# Designing a nanobody against an ATP-cone domain

The target is an ATP-cone domain-containing protein from Eubacteriales.

Target sequence: MIQVIQRDGEITDFTLTKISDAIMRAFLATDRRDGHDEADLLALRVTADFQERITEEGVLASDIQESVRRVLLQAGYEEAARAYIGG

Starting nanobody, numbered sequentially rather than by an antibody scheme: QVQLVESGGGLVQAGGSLRLSCAASGSTVSTTITGWYRQAPGKQRELVATILPLGNTLYADSVKGRFTISRDNAKNTVYLQMNSLKPEDTAVYYCRHLVIRGGSLDSYWGQGTQVTVSS

Folding the sequences together gives this model.
């Protein structure tokens, strides 16, 4: 089980759904209505983007957040990347 | 062109085990995101397990502790070991490769293999 090291030091379980839900919130904040399937695919791409930073202690929430922004920019979702709120 | 061929499905009693295989050509399992999905009658296709290029694995909550995804890079094949099978695991299981190409994510599907778990 991958663990997430939160900014306050709390350890939580990694779930793919948390990433896809956060991407969906950014899409909705920028008036995208048709992004559920895209958010799920992007969440997988995000996880691949930060995989090299996963250690036996887990992965930093800040690294996940950076990966989300990077992937959104790479995929052309500049407004969603700016609207993305980690966590 | 990418081709994915699933095998290993069948009929099994509850509590039993099956191992699914996904043999790939035209793409490389060590550099792609490979996932197993399943679709039960009347339901949407759902992600079951994923293996990332560096070997990290992810599982749906419904299968954690019972299913294990793995791969053999030399055979270009991804496996799903399914233990402690339940009737609710009955579905067609599909292999999916996700290939990152520049700014896009190309998705490829296999034909599916039927898994039936009897009570």
């Amino acid at each position: 089980m991958i663990q997430v090291i939160q900014r306050d030091g709390e350890i939580t379980d990694f779930t793919l759904t948390k990433i896809s839900d956060a991407i969906m919130r950014a899409f909705l904040a920028t008036d995208r209505r048709d992004g559920h399937d895209e958010a799920d695919l992007l969440a997988l791409r995000v996880t691949a983007d930060f995989q090299e930073r996963i250690t036996e202690e887990g992965v930093l929430a800040s690294d996940i957040q950076e990966s989300v922004r990077r992937v959104l920019l790479q995929a052309g979702y500049e407004e969603a990347a700016r609207a993305y709120i980690g966590g | 062109q990418v081709q994915l061929v699933e095998s290993g499905g069948g009929l099994v009693q509850a509590g039993g085990s099956l191992r699914l295989s996904c043999a790939a050509s035209g793409s490389t399992v060590s550099t792609t995101i490979t996932g197993w999905y399943r679709q039960a009658p009347g339901k949407q296709r759902e992600l079951v397990a994923t293996i990332l290029p560096l070997g990290n694995t992810l599982y749906a909550d419904s299968v954690k502790g019972r299913f294990t995804i793995s791969r053999d890079n030399a055979k270009n094949t991804v496996y799903l070991q399914m233990n402690s099978l339940k009737p609710e695991d009955t579905a067609v299981y599909y292999c999916r490769h996700l290939v990152i190409r520049g700014g896009s994510l190309d998705s490829y599907w296999g034909q599916g293999t039927q898994v039936t778990v009897s009570s």

All structures and binding outcomes here were predicted by computer, and none was measured in an experiment.

## 1. G103D

In simulations, the G103D mutant was predicted to bind about as favorably as the starting design, which was kept. Gly103, in the binder's CDR3, had made a backbone hydrogen bond to target Arg45. Aspartate lost that bond and only grazed target Arg45, Gln74 and Ala75, forming no salt bridge despite its negative charge.

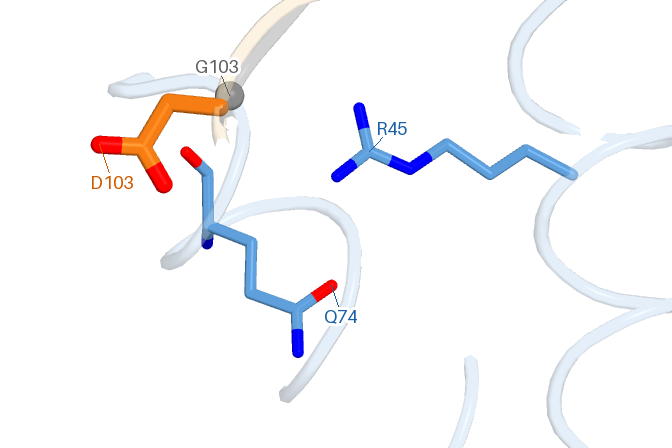
G103D near target Arg45 and Gln74, with the old side chain gray, the new one orange and target residues blue. Here and below, any dashes link polar atoms that lie close in one sampled model; the description keeps to bonds found in a majority of the models.

## 2. I33V and G55D

With I33V and G55D together, predicted binding was impaired. Shortening Ile33 in CDR1 reduced its packing against target Ala48 to a light touch. In CDR2, Gly55 had brushed target Gln51, whereas aspartate made no lasting contact. Either change could have been responsible.

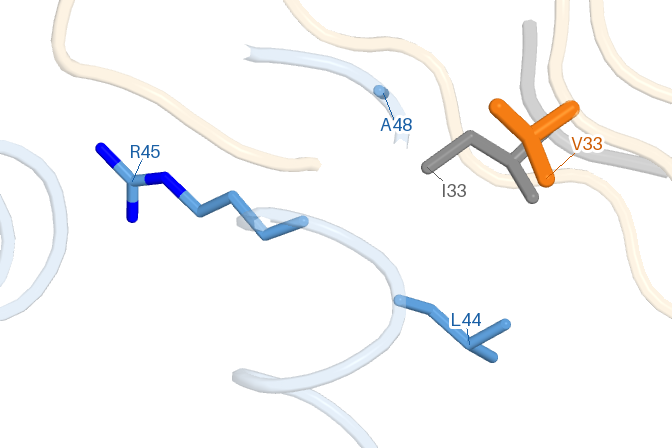
I33V beside target Leu44, Arg45 and Ala48.

## 3. R96N

After R96N, the modelled binder held the target more loosely. Arg96 in CDR3 had rested against Leu41 on a target helix, and asparagine found no steady partner. Arginine's long carbon stem can cover a hydrophobic side chain, and asparagine was probably too short to do so.

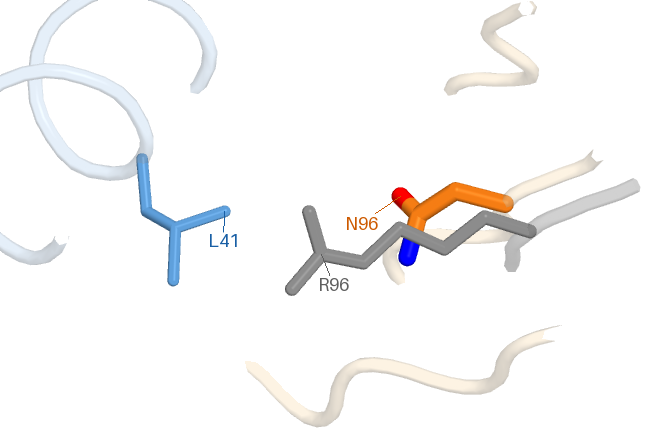
R96N beside target Leu41.

## 4. L98M

With L98M, the complex was predicted to be about as stable as before, and leucine was retained. Both residues at this CDR3 position packed against target Leu41 and Leu44. That greasy patch apparently accepted either of these similarly sized hydrophobic side chains.

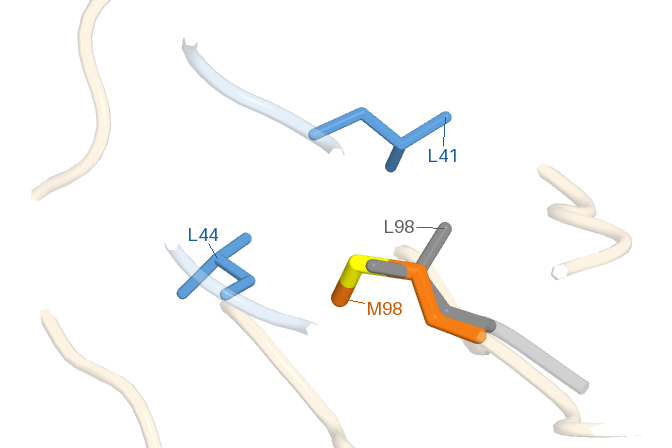
L98M beside target Leu41 and Leu44.

## 5. L105V

Computed binding strength for L105V seemed level with the best design so far, so the change was not adopted. Leu105 in CDR3 had lain against target Leu41, while valine lay against target Arg45. Binder Thr50 also lost its contact with target Leu44. The new packing may have offset these losses.

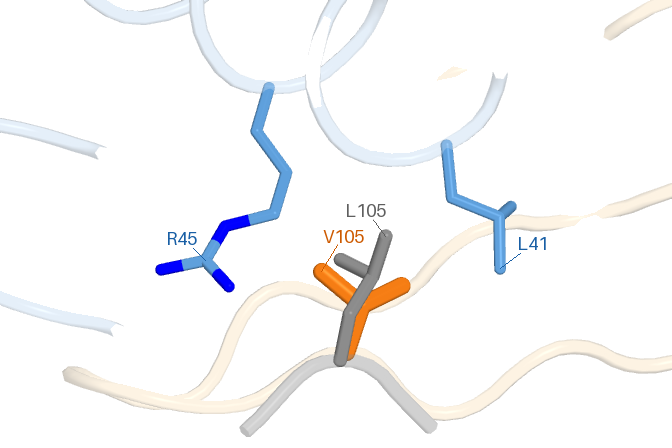
L105V with target Leu41 and Arg45.

## 6. N56G

The N56G mutant was expected to bind much less strongly. Asn56 in CDR2 had only skimmed target Gln51 and Ile54, yet with glycine the model could not place the binder reliably. Such light contacts did not explain so large a loss, though glycine may have made the loop too flexible.

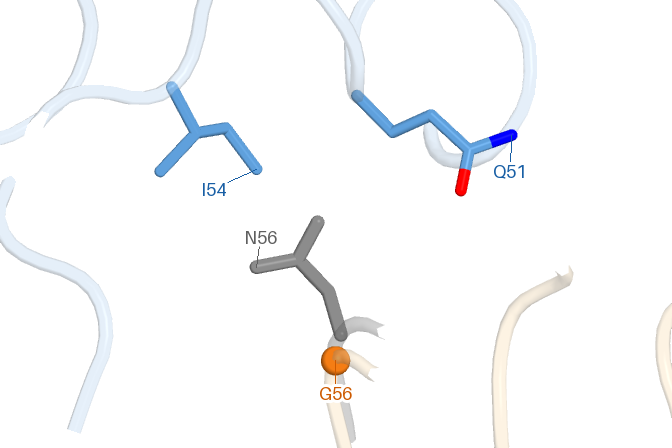
N56G near target Gln51 and Ile54.

## 7. R96S

In simulations, R96S was predicted to bind less favorably than the best design so far. Like asparagine, serine gave up the packing on target Leu41 without replacing it, again suggesting that a short polar side chain could not reach.

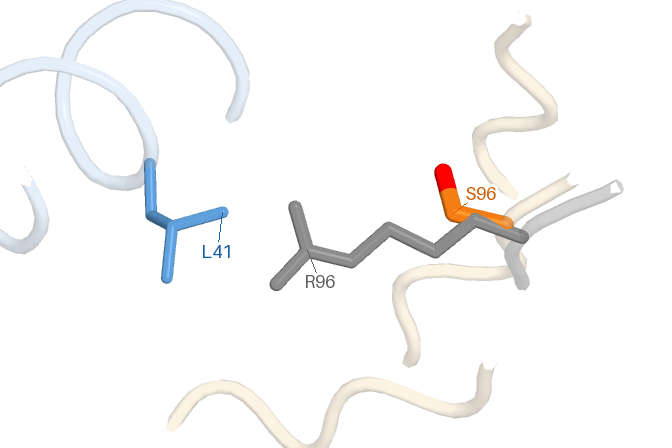
R96S beside target Leu41.

## 8. R96W

Under R96W, computed binding was weakened. Tryptophan packed against target Leu44 instead of Leu41. Binder Leu105 gained contacts with target Leu42 and Arg45, but binder Thr50 left target Leu44, and binder Gly103 lost its hydrogen bond to target Arg45. Bulk alone evidently could not replace arginine's fit against Leu41.

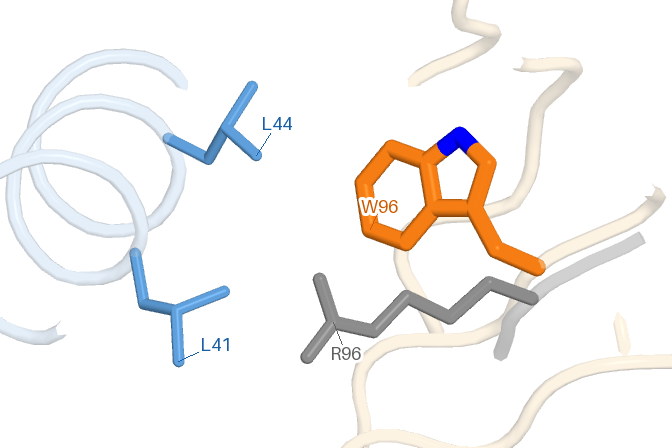
R96W with target Leu41 and Leu44.

## 9. N56F

After N56F, the binder was predicted to hold the target more tightly, and this mutant became the best design so far. Where asparagine had skimmed target Gln51 and Ile54, phenylalanine packed against both. Its broad ring probably buried the isoleucine and the carbon stem of the glutamine more fully.

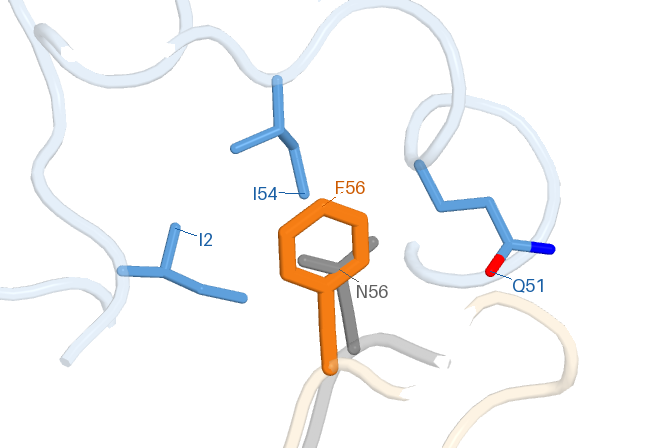
N56F with target Ile2, Gln51 and Ile54.

## 10. L52I and Y59L

Adding L52I and Y59L made the modelled complex less stable. Both positions lay in CDR2. Ile52 kept leucine's contacts with target Thr47 and Gln51, and neither residue at position 59 touched the target consistently. Binder Phe56, however, lost its packing on Gln51, so one or both changes may have disturbed the loop.

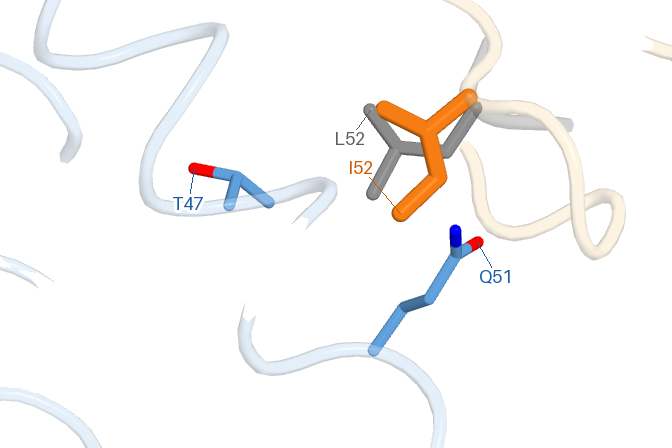
L52I beside target Thr47 and Gln51.

## 11. L105K

Predicted binding strength for L105K was far lower than for the best design so far. Lysine abandoned leucine's packing on target Leu41 and merely brushed target Arg45 and Ala75. Valine had also left Leu41 without a penalty, so the likelier problems were the lack of replacement packing and a positive charge near Arg45.

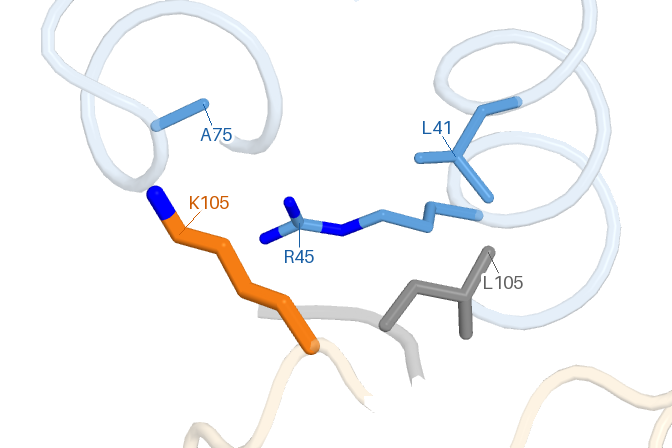
L105K with target Leu41, Arg45 and Ala75.

## 12. L58F

With L58F, the binder was expected to bind more strongly, and the change was carried forward alongside N56F. Leu58 in CDR2 had packed against target Phe14 and Leu16. Phenylalanine kept those partners and also reached target Leu44 and Thr47, suggesting that this largely hydrophobic surface had room for a bigger side chain.

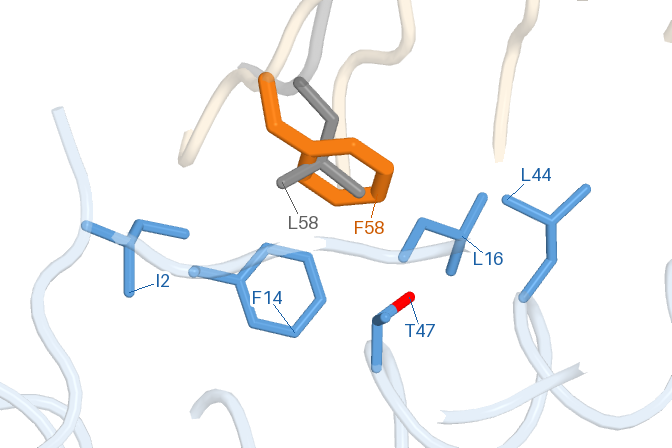
L58F among target Ile2, Phe14, Leu16, Leu44 and Thr47.

## 13. T57F and R96K

The mutant carrying T57F and R96K was computed to bind less favorably. Thr57 in CDR2 had grazed target Ile2, whereas phenylalanine packed against target Met1. Lys96 kept arginine's charge but only lightly touched target Leu41. That weakened contact fitted the earlier results at position 96, although the effects of the two changes could not be separated.

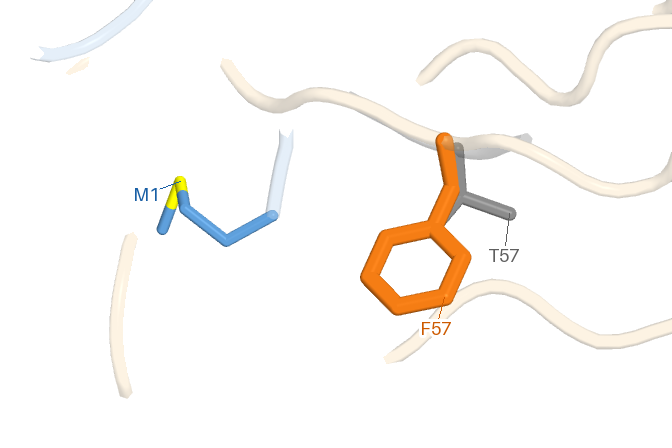
T57F beside target Met1.

## 14. F58E

Under F58E, modelled binding was impaired. The ring's contacts with target Phe14, Leu16, Leu44 and Thr47 disappeared, and the binder adopted a different pose in which glutamate just brushed target Gln74. Burying a carboxylate among hydrophobic residues is costly, which may have driven the move.

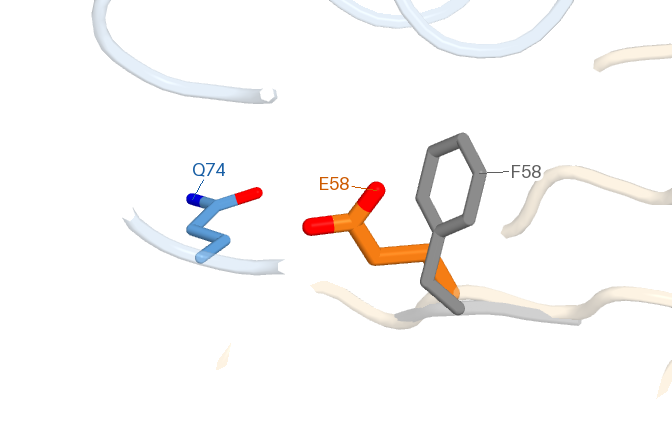
F58E near target Gln74, with the old binder laid onto the new pose.

## 15. F56N and I100D

After F56N and I100D, the binder's predicted hold was far looser. The restored Asn56 packed against target Ile54 but no longer Gln51. In CDR3, Ile100 had packed against target Arg45, while aspartate made no steady contact despite its opposite charge. Binder Arg96 and Leu105 both left target Leu41, with Leu105 moving to Arg45. The reversion undid an earlier gain, but the share due to I100D remained unknown.

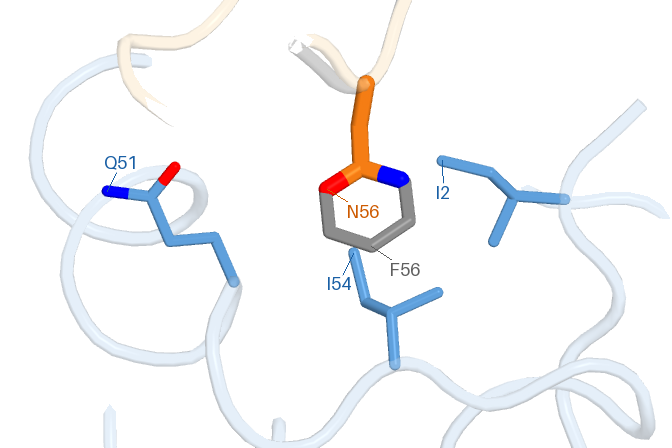
F56N with target Ile2, Gln51 and Ile54.

## 16. L52F

With L52F, the complex was computed to be less stable. Leu52 had packed against target Thr47 and Gln51. Phenylalanine kept Thr47 but exchanged Gln51 for target Leu44 and Ala48. Binder Phe56 gained target Ile2, while binder Phe58 lost target Leu44 and binder Lys64 lost target Met1. The added ring may have crowded Phe58.

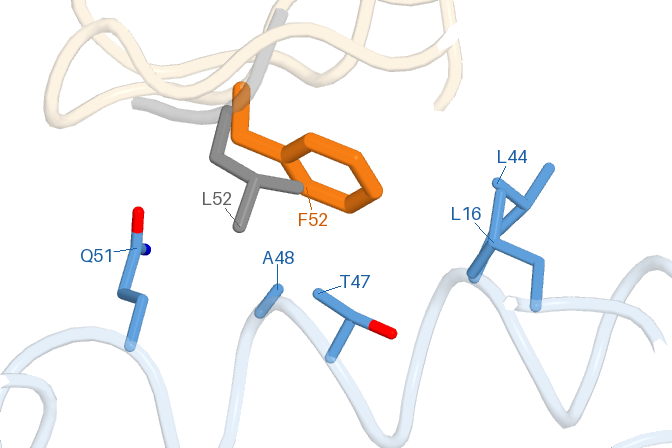
L52F with target Leu16, Leu44, Thr47, Ala48 and Gln51.

## 17. I33V and L52V

For I33V with L52V, predicted binding strength was higher than for the best design so far, and both changes were kept. Val33 retained isoleucine's contact with target Leu44 but lost Ala48. Val52 picked up Ala48 while keeping target Thr47 and Gln51.

The pose shifted, and the binder's framework gained contacts. Binder Gln44 packed against target His36, while binder Leu47 packed against target Leu16 and made a backbone hydrogen bond to target Asp40. Binder Pro53 lost target Gln51, and binder Phe58 lost target Leu44. The smaller side chains may have let the binder settle into this position, but neither change was tested alone.

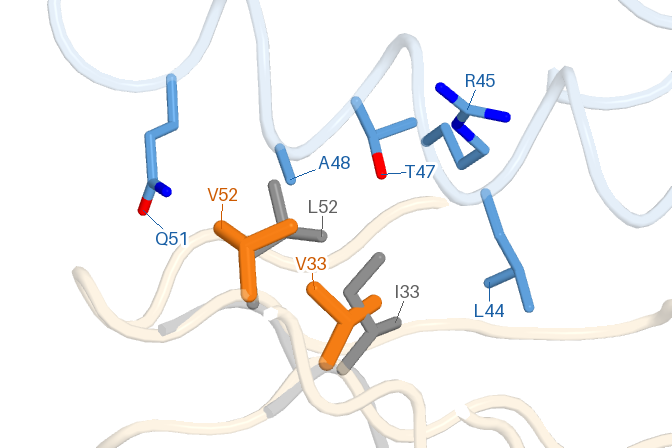
L52V and I33V with target Leu44, Arg45, Thr47, Ala48 and Gln51.

## The final design

The best design overall carried I33V, L52V, N56F and L58F. It was predicted to bind far better than the starting nanobody, with a confidently modelled interface.

Final sequence: QVQLVESGGGLVQAGGSLRLSCAASGSTVSTTVTGWYRQAPGKQRELVATIVPLGFTFYADSVKGRFTISRDNAKNTVYLQMNSLKPEDTAVYYCRHLVIRGGSLDSYWGQGTQVTVSS

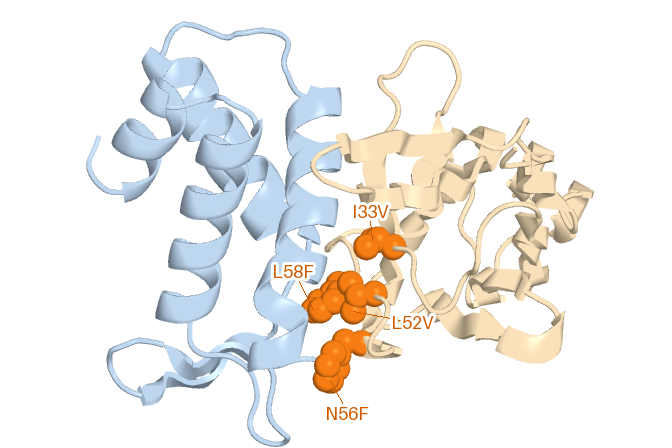
The final complex, with the target pale blue, the binder pale orange and side chains that differ from the start as orange spheres.

## What this target wants from a binder

The predictions favored aromatic rings at two CDR2 positions, each supported by a single change. In the final complex, binder Phe56 covered target Gln51 and Ile54, and binder Phe58 lay among target Ile2, Phe14, Leu16, Thr47, Phe50 and Ile54. Small hydrophobic residues were favored as a pair at binder positions 33 and 52, facing the target's helical surface from Leu44 to Gln51.

In CDR3, the models preferred arginine at position 96, against target Leu41. They accepted leucine or methionine at 98 and leucine or valine at 105.

Polar contacts surrounded this packing, though they were not tested in the final design. Binder Leu47, Leu54, Tyr59 and Asp61 made hydrogen bonds involving backbone atoms with target Asp40, Gln51, Leu16 and Thr17, respectively, and binder Lys64 formed a salt bridge with target Asp13.

The predictions argued against glycine at binder position 56, glutamate at 58, phenylalanine at 52, lysine at 105, and asparagine, serine or tryptophan at 96. No mutant with an added charge improved predicted binding, and the gains came from fitting hydrophobic side chains to the space available.